# Covering a greasy helical patch on an ArsR regulator

How does a small protein hold on to a patch of oily side chains with charged groups around its rim? It has to match the shape of the hydrocarbon surface while leaving polar atoms with either a partner or access to water. That is the problem on this ArsR-family transcriptional regulator from Bacteriovoracales, which a 73-residue minibinder meets with two helices. Every structure and binding verdict here comes from computation, not measurement.

Target: MNKVLKKAPIVAENLKLLAHEGRLKILCFLCDGEKSVSELEELTQLSQSQISQYLKKFEDKKIVRIRKDGKWSYYQICDQKMYSLIQSLHDIYCN

Starting binder: SNDDEDDSPAGLRRRRAIYQMLLAAVRYMIAKAEEAIASGQGSEETEEELAFAKLMEHRLILHLAEIEAKLNS

This is the structural model for those sequences.
Amino acid sequence: MNKVLKKAPIVAENLKLLAHEGRLKILCFLCDGEKSVSELEELTQLSQSQISQYLKKFEDKKIVRIRKDGKWSYYQICDQKMYSLIQSLHDIYCN
Amino acid sequence: SNDDEDDSPAGLRRRRAIYQMLLAAVRYMIAKAEEAIASGQGSEETEEELAFAKLMEHRLILHLAEIEAKLNS
Repeated sequence: MNKVLKKAPIVAENLKLLAHEGRLKILCFLCDGEKSVSELEELTQLSQSQISQYLKKFEDKKIVRIRKDGKWSYYQICDQKMYSLIQSLHDIYCN
Repeated sequence: SNDDEDDSPAGLRRRRAIYQMLLAAVRYMIAKAEEAIASGQGSEETEEELAFAKLMEHRLILHLAEIEAKLNS
């Protein structure tokens, strides 16, 4: 009981990131593997500037990390708790 | 998904624990969003968060009831 109540604000902060269609789309696609901004633009139909802003926010919160390969930047979920949370959302809404 | 693979008592208890934690989190979100709206500090984003949290709360309550029924059968 007390342990759950202490974690509720932390989990709620992460859920707020997912309570937005654009942010949720990006993170859901990243659950399938790393993606470049161009790939995310194609998959989400969001603008490059919107995607970059959301990815910067996720990077600042250490939810994603960047891997650079020449000119290309690839983004990957690196927060296992966020990954698990997205899987739980899928189970909750799709079942 | 995990649902498809583990309806054992241990699997059900793990899901219950996860959903109970999520339920506490969404209730925290609801309380904070409603407080912000009542004090005139809500935004369109606040309303989106509230709607998301209420829908998730509803789904979590249903799933928890289903889990409890399976554990008690």

At the outset, the binder's first helix lies mostly along the target's stretch from Pro9 to Lys16, and its second reaches across to target Leu89, Ile92 and Tyr93. Each step mutates the best design so far and is compared with it.

## 1. Tyr19Ile

Tyr19Ile ranks far lower. Binder Tyr19, on the first helix, packs against target Ile92, and with isoleucine there the calculation finds no reliable arrangement of the two proteins. A short, branched side chain may lack the ring's reach and broad face. Tyrosine stays.

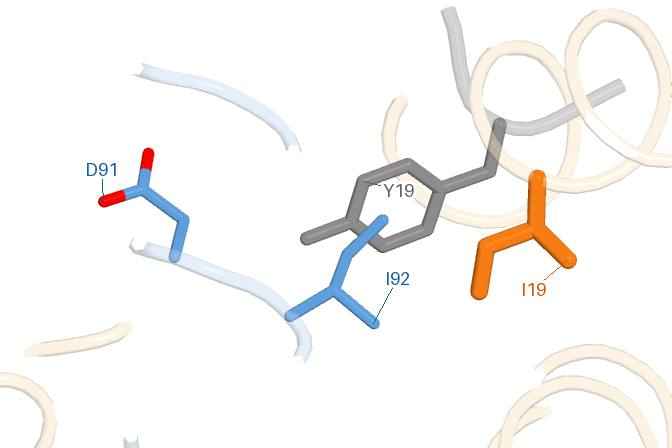
Tyr19Ile near target Asp91 and Ile92, with the old side chain in gray, the new one in orange and target residues in blue. Throughout, dashed lines are the polar contacts of just the one model drawn; some don't hold up in repeat predictions, and the text doesn't count them.

## 2. Met56Ala/His63Gln

Met56Ala/His63Gln is predicted to bind much more weakly and is dropped. On the binder's second helix, Met56 covers target Leu15 and Leu89, while His63 touches Ile92 and Asn95 and hydrogen-bonds to the Ile92 backbone. The variant has no dependable placement. Alanine could leave a cavity and glutamine lacks histidine's ring, but their effects cannot be separated.

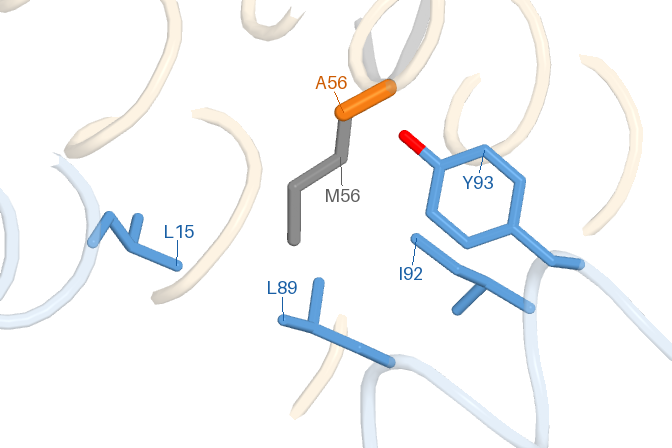
Met56Ala with target Leu15, Leu89, Ile92 and Tyr93.

## 3. Phe52Trp/His63Asn

The calculation strongly disfavors Phe52Trp/His63Asn. Binder Phe52, also on the second helix, sits against target Leu15, Ala19 and Leu89. With that ring enlarged and His63 shortened, the docking becomes uncertain. Either mutation could be responsible, and neither is kept.

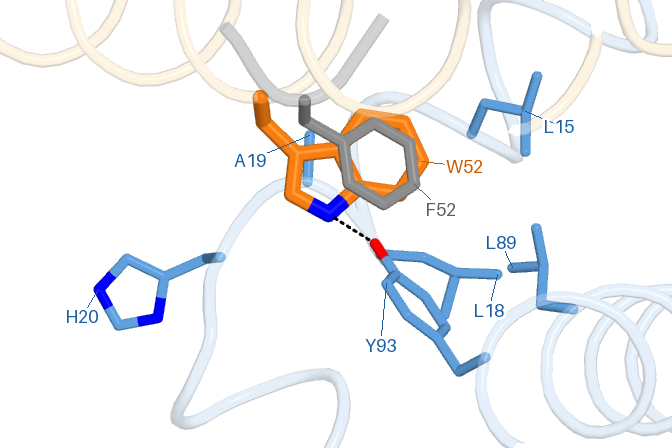
Phe52Trp with target Leu15, Leu18, Ala19, His20, Leu89 and Tyr93.

## 4. Phe52Trp

Phe52Trp alone also ranks far lower, again without a trustworthy complex. This mutation is therefore enough to cause the drop, leaving the effect of His63Asn unknown. Tryptophan's fused rings probably fit poorly where phenylalanine nestles among the target's leucines.

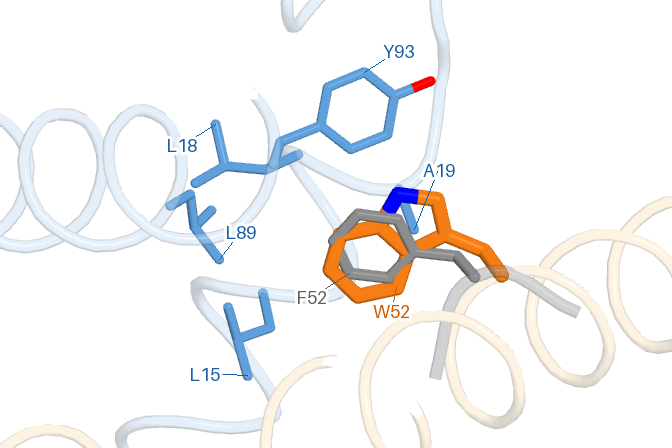
Phe52Trp amid target Leu15, Leu18, Ala19, Leu89 and Tyr93.

## 5. Glu45Asp

Glu45Asp ranks about the same and is not adopted. Binder Glu45, on the second helix, forms a salt bridge with target Arg23, which the shorter aspartate does not hold. Elsewhere, binder Asn2 gains a hydrogen bond to target Asn95, and binder Glu48 meets target His20. The bridge may be worth little, or these gains may offset it.

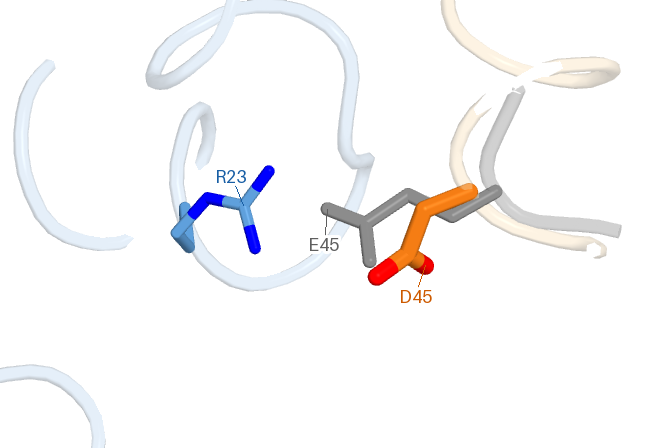
Glu45Asp beside target Arg23.

## 6. Gln20Thr

Gln20Thr is predicted to bind more tightly and becomes the best design so far. Binder Gln20, on the first helix, has no lasting contact with the target, and threonine only grazes target Val4. So faint a touch does not readily explain the gain.

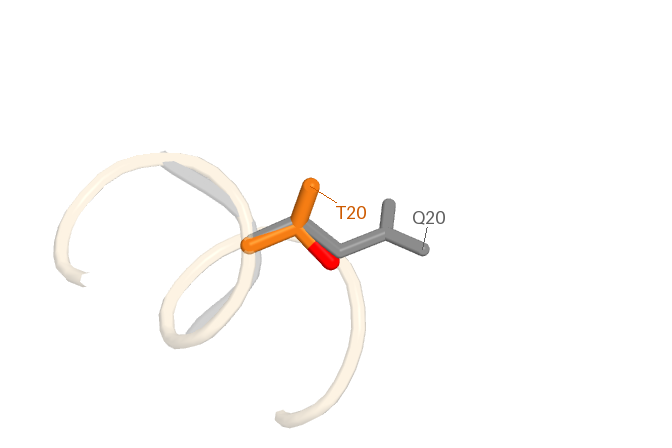
Gln20Thr, with no target residue close enough to draw.

## 7. Leu60Arg

Leu60Arg is expected to hurt badly, so leucine stays. Binder Leu60, on the second helix, rests on target Ile92, whereas the arginine variant cannot be placed with confidence. A likely reason is the cost of pulling a charged group out of water and pressing it against hydrocarbon.

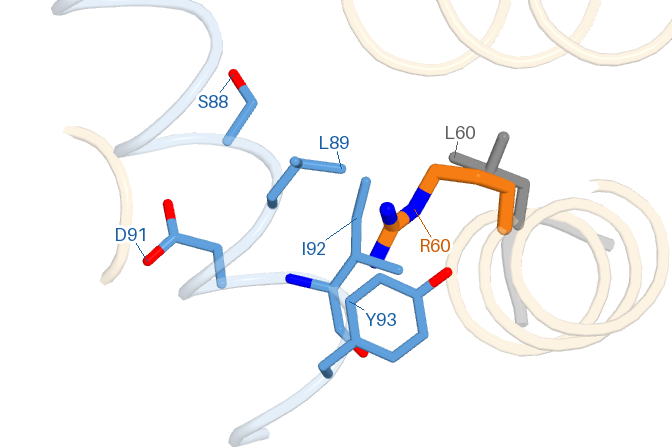
Leu60Arg laid onto the earlier design's pose, near target Ser88, Leu89, Asp91, Ile92 and Tyr93.

## 8. Asp6Pro

The calculation favors Asp6Pro, which is carried forward. Neither side chain at this binder loop position holds a contact with the target, and binder Arg59 actually loses a hydrogen bond to the target's Asn95 backbone. Proline may stiffen the loop, but the contacts leave the gain unexplained.

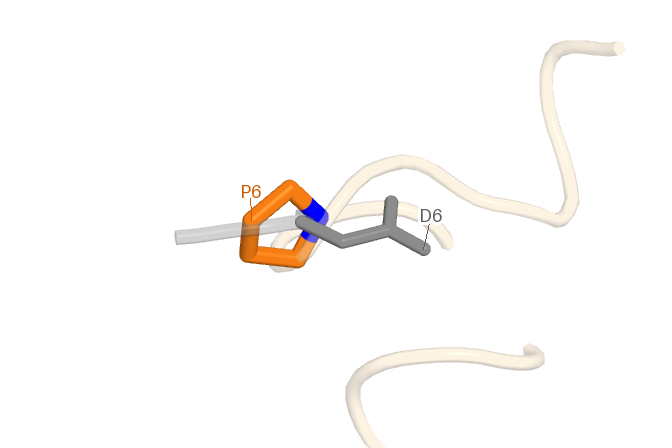
Asp6Pro, with no target residue within drawing range.

## 9. Leu55Trp

Leu55Trp is expected to be a much weaker binder and is set aside. Both side chains pack on target Tyr93 from the binder's second helix, but with tryptophan present, binder Arg59 loses its contact with that tyrosine. The larger ring may crowd out its neighbor one helical turn away.

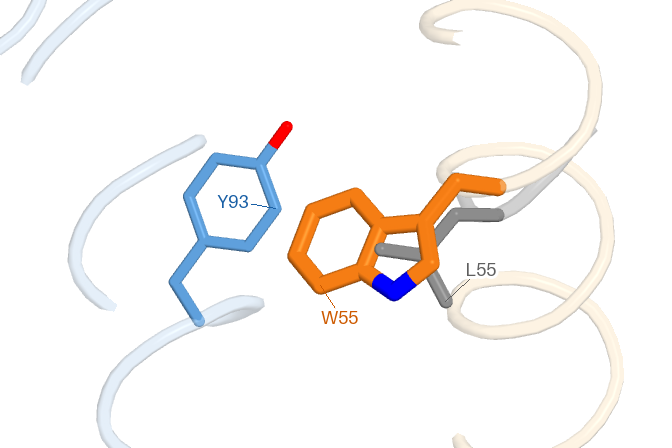
Leu55Trp against target Tyr93.

## 10. Tyr19Glu

Tyr19Glu ranks far lower. Glutamate gives up the contact with target Ile92, and binder Phe52 comes off target Leu89. A carboxylate is a poor cover for hydrocarbon and might also be repelled by target Asp91. Together with step 1, this suggests that position 19 benefits from a large ring, and tyrosine remains.

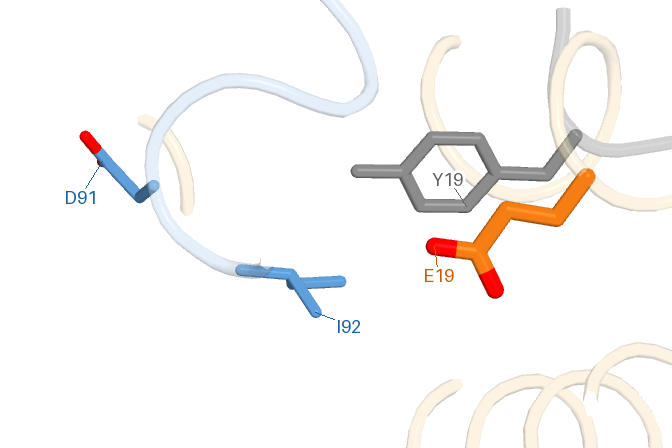
Tyr19Glu near target Asp91 and Ile92.

## 11. Ala25Met/Val26Phe

Ala25Met/Val26Phe is strongly disfavored by the calculation and is discarded. On the binder's first helix, Ala25 fits against target Ala8 and Val11, while Val26 just brushes Leu15. The new methionine reaches target Val11, Ala12 and Leu15, and the phenylalanine reaches Leu15 and Leu89.

The surrounding packing shifts too. Binder Phe52 trades target Leu15 and Leu18 for His20 and Tyr93, binder Met21 leaves target Val11, and binder Met56 picks up target Ile92. The combined bulk seems to displace a good fit, so new contacts need not mean a better interface.

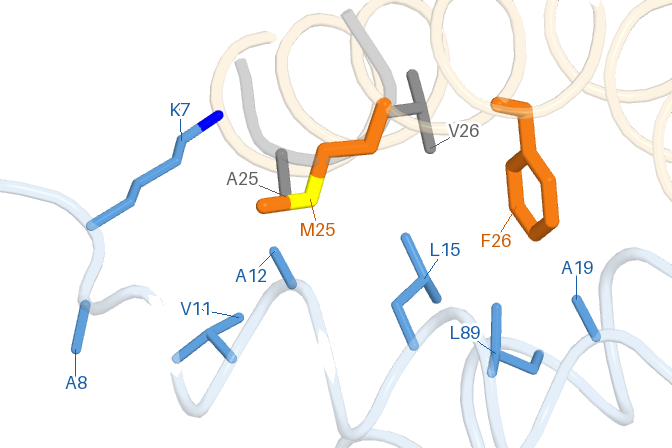
Ala25Met/Val26Phe with target Ala8, Val11, Ala12, Leu15 and Leu89 among the surrounding residues.

## 12. Ile18Leu

Ile18Leu leaves predicted binding essentially unchanged and is not retained. Both isomers only skim target Ser88 from the binder's first helix, so the target probably senses little of the difference in branching.

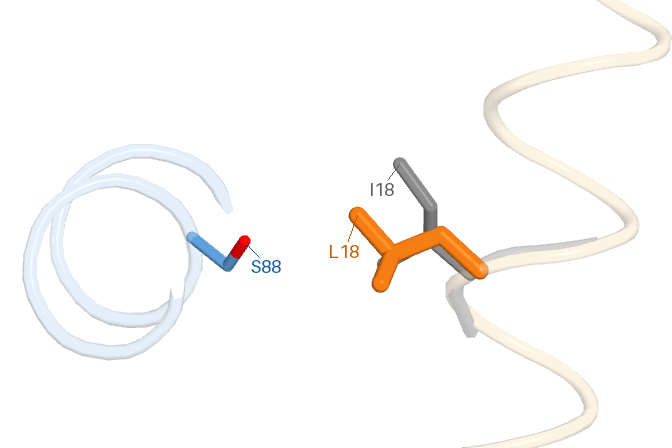
Ile18Leu beside target Ser88.

## 13. Thr20Leu/Arg59Phe

Thr20Leu/Arg59Phe ranks about level with the best design so far, which stands. Leucine grazes target Val4 just as threonine does. On the binder's second helix, Arg59 packs on target Ile92 and Tyr93 and hydrogen-bonds to the Ile92 backbone; phenylalanine keeps only the Tyr93 contact. The hydrogen bond appears dispensable in this pair, perhaps because ring packing compensates.

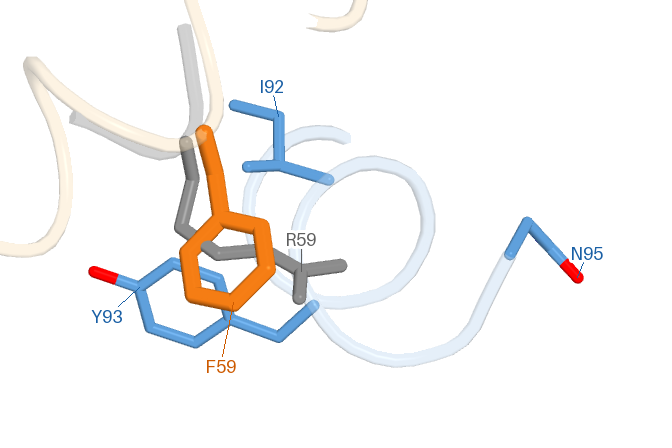
Arg59Phe with target Ile92, Tyr93 and Asn95.

## 14. Phe52Leu/Arg59Gln

Phe52Leu/Arg59Gln is predicted to bind far more weakly and is dropped. The binder docks differently: position 52 leaves target Leu15, Leu18, Ala19 and Leu89 for Lys81, while position 59 moves from Ile92 and Tyr93 to Val11 and Ala12. Shrinking both side chains may remove what holds the helix in place, though neither mutation can be blamed alone.

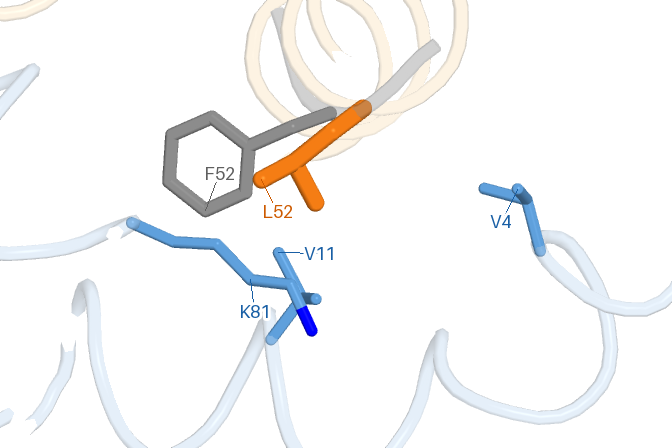
Phe52Leu with the old binder laid onto the new pose, showing target Val4, Val11 and Lys81.

## 15. Ile18Thr/Met56Leu

Ile18Thr/Met56Leu is expected to be a stronger binder, and both mutations are kept. Threonine skims target Ser88, as isoleucine does. Where Met56 lies on target Leu15 and Leu89, leucine packs on Leu89, Ile92 and Tyr93, although binder Phe52 loses Leu89. Leucine's branched tip may suit this cluster, and threonine may suit a watery edge; the pair shares the credit.

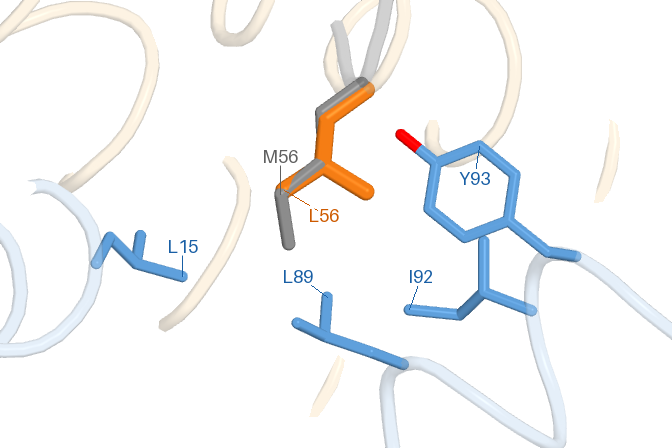
Met56Leu among target Leu15, Leu89, Ile92 and Tyr93.

## 16. Leu60Tyr/His63Val

Leu60Tyr/His63Val ranks far lower and is rejected. Both original binder residues pack on target Ile92, with His63 also hydrogen-bonding to its backbone. Tyrosine only brushes target Ser88 and Leu89, and valine, whose side chain cannot hydrogen-bond, makes no stable contact. Binder Tyr19 and Leu56 also leave Ile92, and Arg59 loses its hydrogen bond there. Together, the mutations appear to dismantle the cradle around that residue.

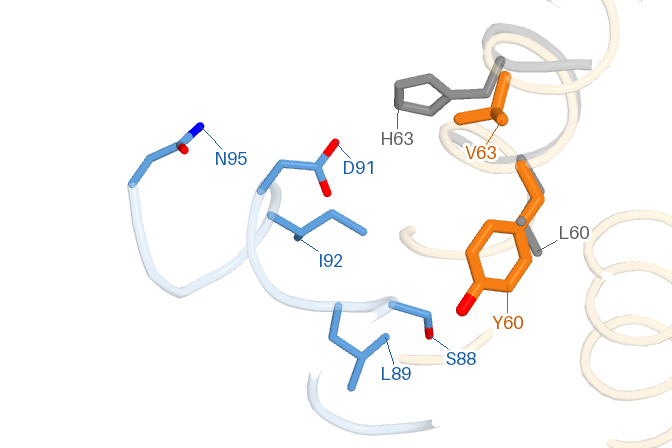
Leu60Tyr/His63Val with target Ser88, Leu89, Asp91, Ile92 and Asn95.

## The resulting design

The best design overall, from step 15, carries Asp6Pro/Ile18Thr/Gln20Thr/Met56Leu. It ranks far higher than the start, and its interface is predicted with confidence.

Final binder: SNDDEPDSPAGLRRRRATYTMLLAAVRYMIAKAEEAIASGQGSEETEEELAFAKLLEHRLILHLAEIEAKLNS

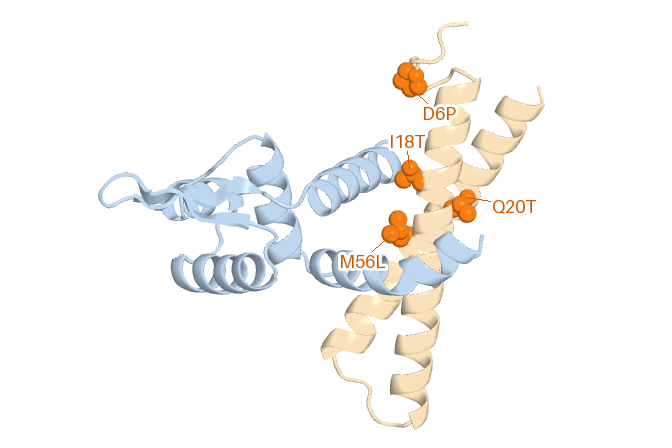
The whole final complex, with the target in pale blue, the binder in pale orange and side chains that differ from the start as orange spheres.

## What this target wants

The predictions favor a close wrap around target Ile92 and Tyr93. On the binder, that means an aromatic ring at 19, leucines at 55, 56 and 60, and His63 and Arg59 reaching the Ile92 backbone, although phenylalanine at 59 is tolerated alongside Thr20Leu. His63 is never changed alone, so its individual worth is uncertain.

Against target Leu15, Leu18 and Ala19, the favored side chain is phenylalanine at binder position 52. Binder Met21, Ala25, Tyr28 and Met29 cover the target's stretch from Val4 to Lys16 with largely nonpolar packing, and binder Glu49 rests against Lys16.

The calculations argue against charge at binder positions 19 and 60, tryptophan at 52 or 55, and enlarging 25 and 26 together. They favor keeping the central fit snug, with proline at 6 and threonine at 20 as additions that the contacts do not explain.